The target is a GNAT family N-acetyltransferase from Actinomycetes, possibly just one domain of the full protein.

Target sequence: MRELRPQLASEQEFVQQVDRRQRPAGYRLIASMGEESAPALAVAGFRVGENLAWGHHLYIDDLSTVASARQQGHARALLNWLHDEADRLGCRQVHLDSGVGTNRTSAHRLYLNSGYHISSHHFSRGL

Starting minibinder, 81 residues: MLEYTLEFYEDDGEKSLFVSFRDKDGNPMTIFIFLEDGVAYAALPGPDRRLEDFENADDEDDELSRYLKEMYKLGKKYVLQ

This is the structural model for those sequences.
């Protein structure tokens, strides 16, 4: 596995994004860093896609923050970046799925605070 | 009449709910009601709001405002059980 070294801001805590194309051309990854050379404090993975239901859209596959850095605005900063990127790419909508249950309250607050709504239920089946 | 969906959750005694509806212009909306440190909140666009702040707000004379006030009372009751 290749080590990812995100570009870092100054000693002030800034959101730093690293757009790496190490996966199939559709999946992109960004990260928020606390300090130069430190591991990422939060990461987001996403794809830009097209389908009949959503048109041209950005889908957030992953959004996570390390436990010690939660509730410090990292996830919100990544989300704001993703919304700006979606606008830049001409996306009409941004979509994601979040797990159910009260252990996801912080994530649910973030999405509702950011203007998301529940548009559908996610159904899955094992094989 | 406003149509809505309520989704209730409970895990380890902690309760929350989502209220999903459409405003008068047909725009979809979802409000997340939860408990933090004994205080009931609603997550909506912008910062979280304490539900008690809505209980004493002056009603605007429209159906949506009255509906939201009733849903906040219901949500507060549920999460504080």
């Amino acid at each position: 596995m290749r080590e990812l070294r995100p570009q870092l801001a100054s000693e002030q805590e800034f959101v730093q994004q690293v757009d790496r194309r190490q996966r199939p051309a559709g999946y992109r990854l960004i990260a928020s860093m606390g300090e130069e050379s430190a591991p990422a404090l939060a990461v987001a993975g996403f794809r830009v896609g097209e389908n009949l239901a959503w048109g041209h859209h950005l889908y957030i596959d992953d959004l996570s923050t390390v436990a010690s850095a939660r509730q410090q605005g990292h996830a919100r900063a990544l989300l704001n970046w993703l919304h700006d990127e979606a606008d830049r790419l001409g996306c009409r909508q941004v979509h994601l799925d979040s797990g159910v249950g009260t252990n996801r309250t912080s994530a649910h607050r973030l999405y509702l605070n950011s203007g998301y709504h529940i548009s559908s239920h996610h159904f899955s089946r094992g094989l | 009449m406003l149509e809505y969906t309520l989704e209730f959750y409970e895990d380890d005694g902690e309760k929350s709910l989502f209220v999903s509806f459409r405003d008068k212009d047909g725009n979809p909306m979802t409000i997340f009601i939860f408990l933090e440190d004994g205080v009931a909140y609603a997550a909506l666009p912008g910062p979280d709001r304490r539900l008690e702040d809505f209980e004493n707000a002056d009603d605007e004379d429209d159906e949506l405002s009255r509906y939201l006030k009733e849903m906040y009372k219901l949500g507060k009751k549920y999460v504080l059980q």

The site on the target combines a helical face (T102, T105, H108, R109, L112 and N113) with flanking loops (V100, G101, H117, I118 and H121). Below, residues numbered 100 or higher are the target's, and the rest are the binder's.

All structures and binding effects here are predicted by computer, not measured at the bench. Each candidate is made from the best design so far and compared with it, and its swaps carry forward only if it improves on that design.

What does S20E + A43S do? The binder's S20, on strand 2, grazes the target's I118, while A43, on strand 4, rests against R109.

Result: The predicted effect is negative, and the candidate cannot be placed reliably on the target. Added polarity may suit these spots poorly, but neither swap can be blamed alone.

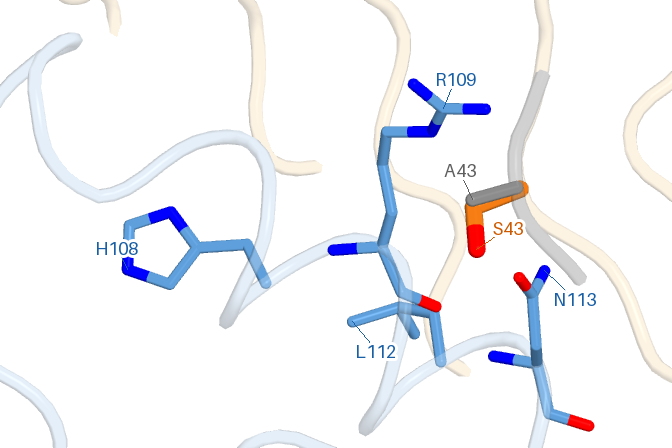
A43S laid onto the earlier pose near H108, R109, L112 and N113, with the old side chain gray, the new one orange and target residues blue. Only one of the repeated predictions is pictured each time, with dashes for its possible hydrogen bonds; a bond that most other predictions lack is treated as absent in the text.

How does P45I fare? P45 sits in a binder loop and lies against G115.

Result: It comes out behind in the prediction, with no dependable bound structure. Proline restricts the backbone, so it may help shape this loop.

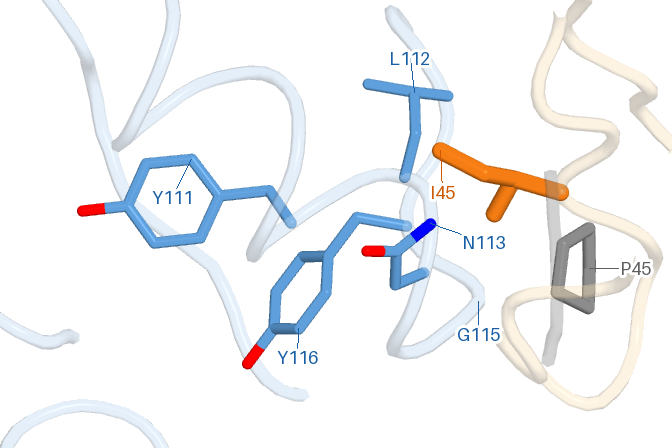
P45I laid onto the earlier pose, near target L112, N113 and G115.

What about D11H + P45Y? D11, on strand 1, touches T102 and hydrogen-bonds to it through its own backbone, and P45 meets G115.

Result: The pair is inferior by the score, and its position on the target is uncertain. Losing the proline may matter again, though the histidine could also contribute.

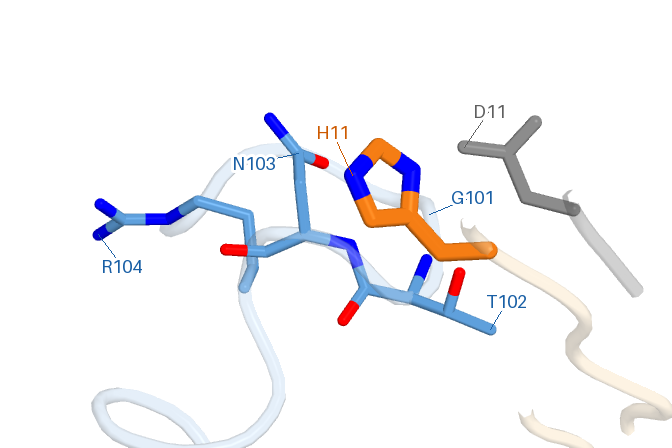
D11H laid onto the earlier pose, beside target G101, T102, N103 and R104.

What happens with A43L, which enlarges the small side chain resting against R109?

Result: The predicted effect is negative. No trustworthy pose emerges, but a plausible reading is that leucine needs more room than the target helix leaves here.

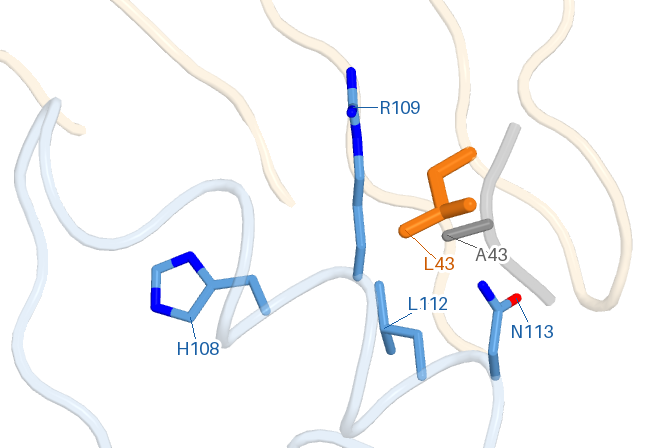
A43L with target H108, R109, L112 and N113.

Where does S16L + L44K land? S16, on strand 2, only brushes T102, and L44, on strand 4, hydrogen-bonds to N113 through its backbone.

Result: This candidate comes out behind in the prediction, so the starting design stays. Without a reliable pose, there are no contacts to explain why.

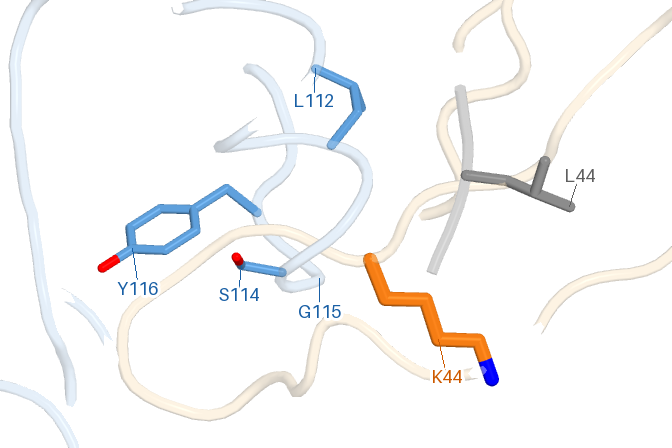
L44K laid onto the earlier pose, near target L112, S114, G115 and Y116.

What comes of P47K + R66A? P47, on strand 5, grazes N113, while R66, on helix 2, has no lasting contact with the target.

Result: The predicted effect is positive, and both swaps carry forward. The backbone of K47 hydrogen-bonds to N113, while neighboring G46 loses a bond to that residue. Removing the proline may let the backbone settle differently, but this exchange does not clearly explain the gain, and R66A may contribute.

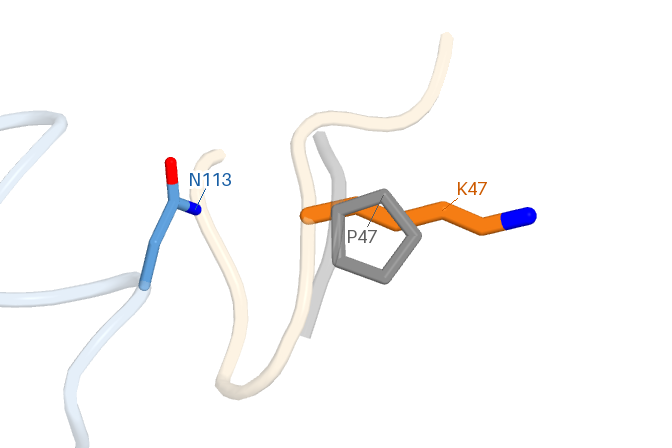
P47K beside target N113.

How does E7R + S16R compare? E7, on strand 1, hydrogen-bonds to H121, and S16 makes only glancing contact with T102.

Result: It is superior by the score and becomes the best design so far. R7 keeps the H121 bond and leans on I118. R16 lies against T102 and hydrogen-bonds to the backbone of V100 and G101, while F32 loses contact with L112. Arginine's length and hydrogen-bond donors probably suit the target loop's carbonyls, although this candidate cannot divide the credit between its swaps.

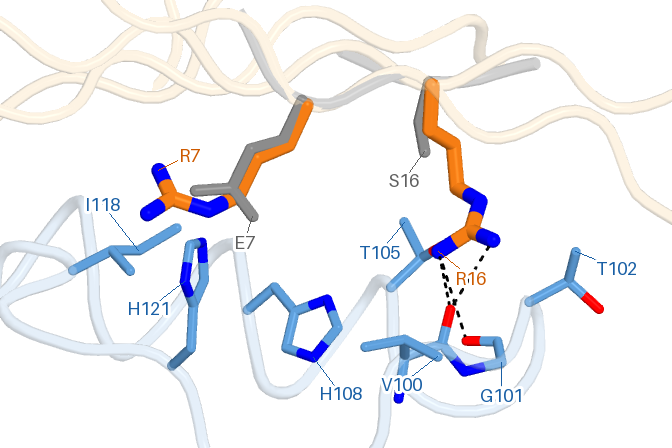
S16R and E7R with target residues including V100, G101, T102, I118 and H121.

What does R16G do, removing the side chain that meets V100, G101 and T102?

Result: The candidate comes out far behind in the prediction. G16 makes no stable contact, and the R7–I118, Y9–V100 and E14–T102 contacts vanish, although Y9 gains H108 and F32 regains L112. This single swap suggests that R16 anchors this end of the interface. Glycine may also loosen the strand.

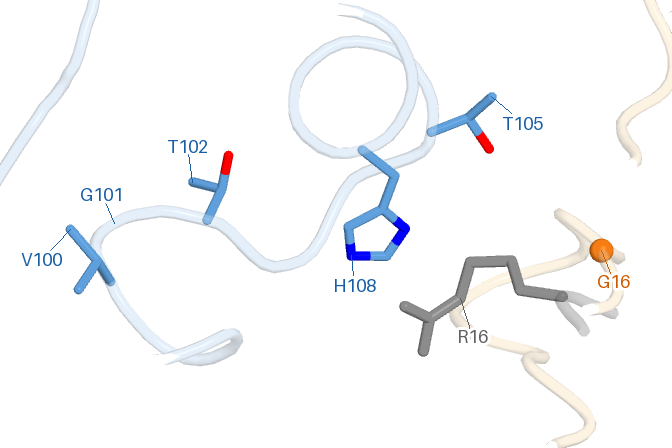
R16G with target V100, G101, T102, T105 and H108.

And F32L? This aromatic residue on strand 3 presses against T105, H108 and R109.

Result: The predicted effect is positive, and L32 is kept. Leucine only skims those residues and L112, but elsewhere D11 gains a hydrogen bond to T102, R16 meets T105, and F18 reaches L112. The smaller side chain may let its neighbors fit more closely around the helix.

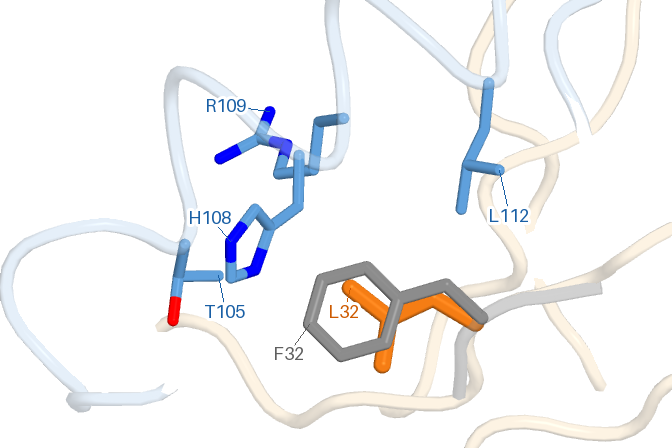
F32L facing target T105, H108, R109 and L112.

What follows from R7F + A43L? At this stage R7 rests on I118, and A43 touches both R109 and L112.

Result: The pair is far inferior by the score and has no reliable pose. Leucine at 43 was unfavorable alone, so crowding is a reasonable suspect, but the part played by R7F is unknown.

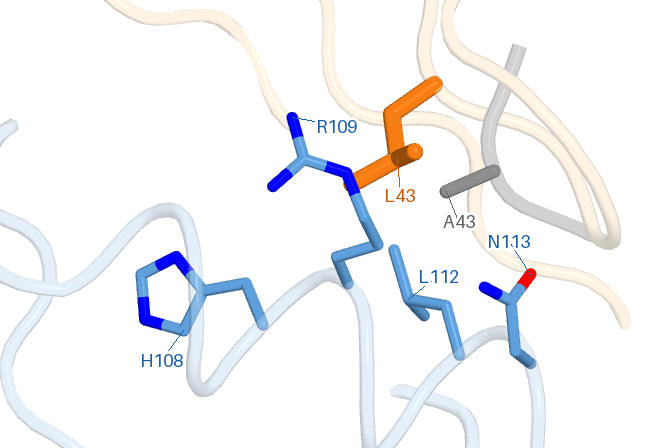
A43L among target H108, R109, L112 and N113.

How does P45W do? The loop proline now lies just within reach of L112 and N113.

Result: The predicted effect is strongly negative. Despite its size, W45 merely brushes N113, and A43 loses L112. New contacts from D11 and D12 to T102, and from the K47 backbone to N113, do not make up the difference. As with the earlier replacements, the loop may miss proline's shape.

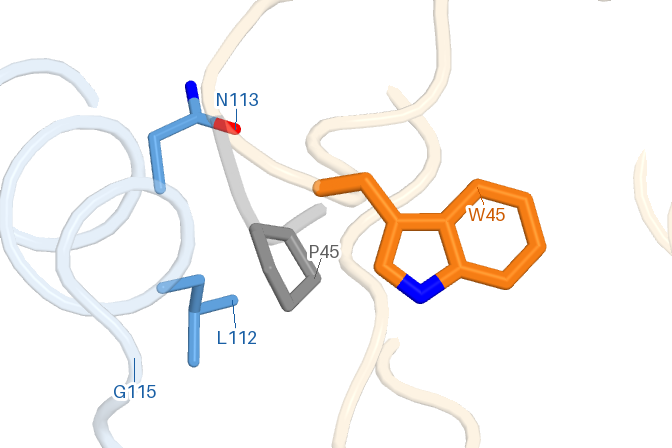
P45W near target L112, N113 and G115.

What if D11F puts an aromatic ring where aspartate hydrogen-bonds to T102?

Result: The two designs are about level in the prediction, so D11 stays. F11 lies across V100, G101 and T102. E14 trades its T102 contact for hydrogen bonds to T105 and the backbone of N103, and R16 also bonds to T105. The gains may roughly balance what is lost.

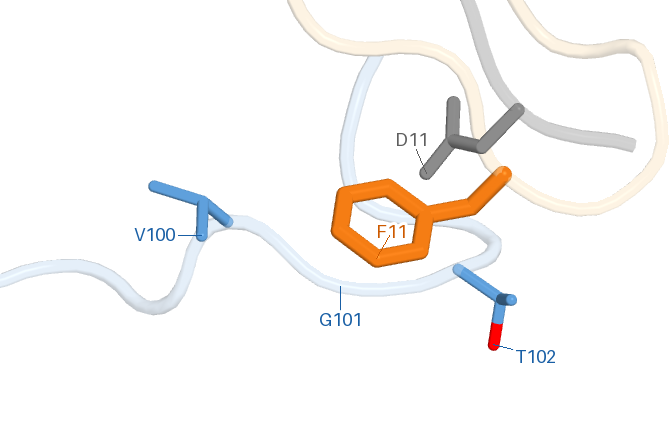
D11F beside target V100, G101 and T102.

What is the effect of S20R + D48P? S20 grazes I118, while D48, on strand 5, forms a salt bridge with R109 and a hydrogen bond with N113.

Result: This candidate comes out far behind in the prediction, with its placement unresolved. Proline cannot reproduce aspartate's polar interactions and may distort the strand, though a bulky arginine at 20 could also hurt.

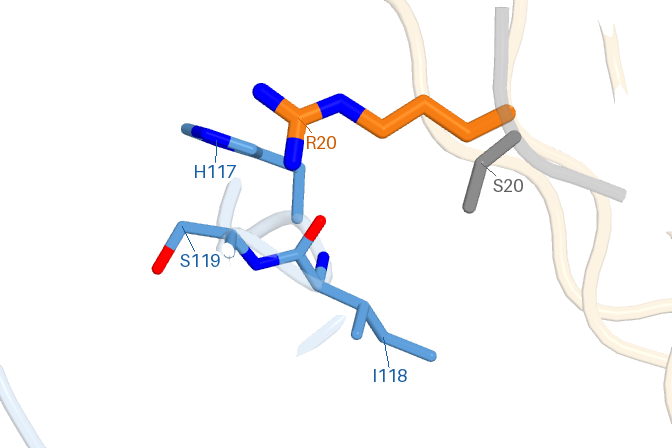
S20R laid onto the earlier pose, near target H117, I118 and S119.

How about E14G + S20A? Both sit on strand 2, where E14 rests against T102 and S20 lightly touches I118.

Result: By the score, it is inferior by a wide margin. G14 scarcely reaches T102, A20 has no lasting contact, and F18 loses L112, even as D11 bonds to the T102 backbone and F34 meets T105. Glycine may weaken the strand, or the serine hydroxyl may matter; the two are not separated here.

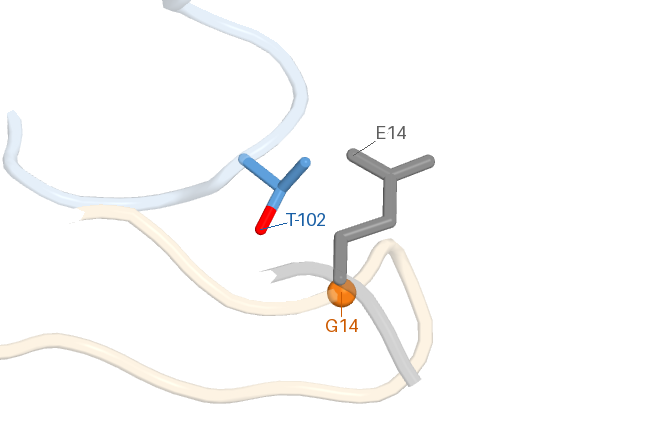
E14G beside target T102.

Where does D12L + F18W come out? D12, in a loop, brushes T102, and F18, on strand 2, nestles against H108, L112 and I118.

Result: The predicted effect is large and negative. W18 keeps the same partners, but L12 of the binder has no stable contact and R7 loses I118. Y9, D11 and R16 gain contacts with G101, T102 and T105, respectively. These shifts do not explain the drop, which might reflect an oversized ring or an exposed loop leucine.

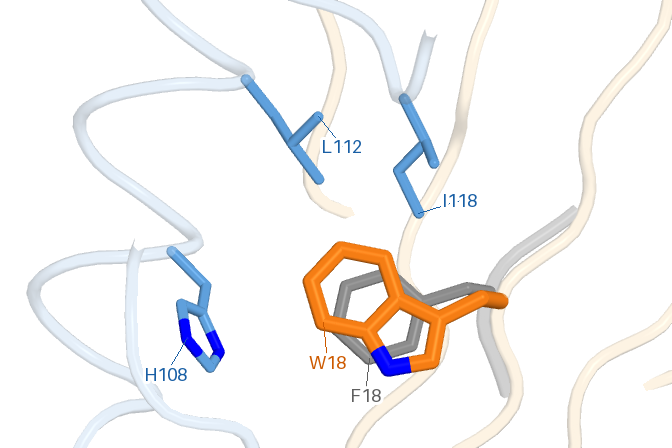
F18W with target H108, L112 and I118.

What does P28K change? P28, on strand 3, sits against H117.

Result: It comes out far behind in the prediction. K28 still touches H117, and D11 gains contact with T102, so the contacts offer no explanation. Proline's rigidity may be useful here, or the positive charge unwelcome.

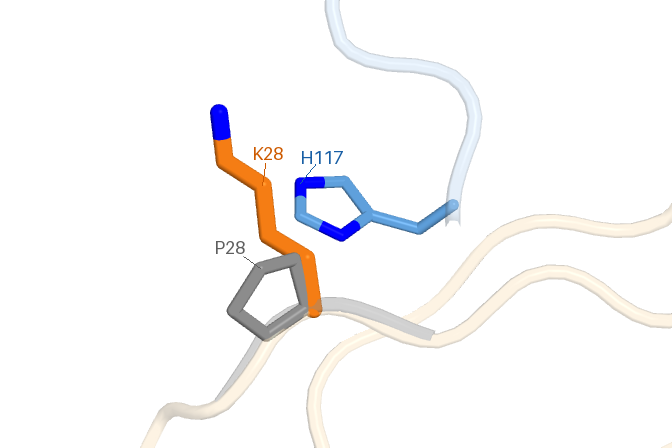
P28K beside target H117.

How does M29L + F34Q perform? Both are on strand 3, with M29 grazing H117 and F34 lying against R109.

Result: The candidate is far inferior by the score. L29 still only grazes H117, Q34 hardly reaches R109, and D11 loses its hydrogen bond to T102. Aromatic rings pair well with arginine, so losing F34 is a plausible cause, although M29L cannot be ruled out.

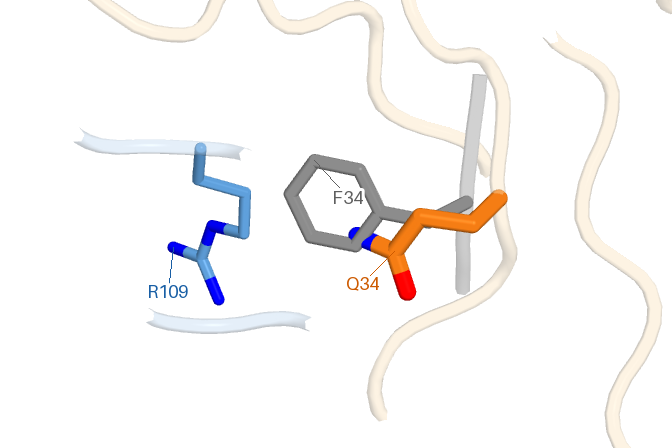
F34Q beside target R109.

The best design overall carries E7R + S16R + F32L + P47K + R66A. It comes out far ahead of the start in the prediction, and its interface is modelled with confidence.

Final sequence: MLEYTLRFYEDDGEKRLFVSFRDKDGNPMTILIFLEDGVAYAALPGKDRRLEDFENADDEDDELSAYLKEMYKLGKKYVLQ

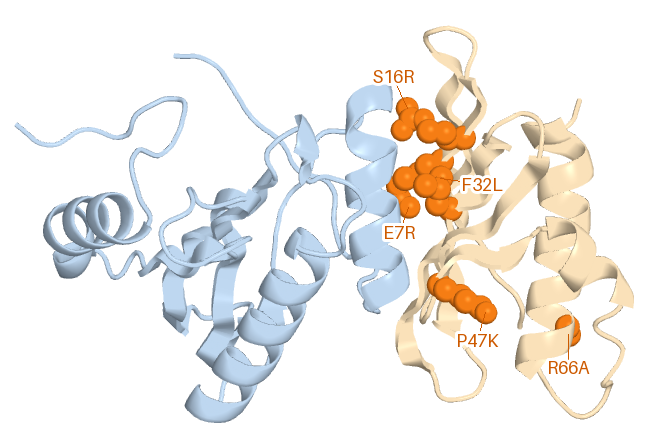
The final complex, with the target pale blue, the binder pale orange and side chains that differ from the start as orange spheres.

For this target, the predictions favor a sheet that covers the helical face and reaches both flanking loops. Near V100 to T105, they favor a long hydrogen-bond donor, arginine, at binder position 16, supported by Y9 on V100 and E14 on T102. Position 11 accepts either aspartate or phenylalanine.

Around H108, L112, H117 and I118, the favored design uses the ring of F18, compact P28, the long side chain of R7, and T30, which also hydrogen-bonds to the I118 backbone. At position 32, leucine is preferred to phenylalanine even though it touches the target less.

R109 is met by acidic E36 and D48, aromatic F34 and small A43. N113 takes hydrogen bonds from D48 and the backbones of L44 and G46. K47 and A66 are favored as a pair, though neither holds a steady contact in the final model.

The predictions argue against bulk at 43, glycine at 16, lysine at 28 and large hydrophobic replacements for P45. Less directly, since the evidence comes from paired swaps, they also favor leaving E14, F18, S20, F34 and D48 as they are.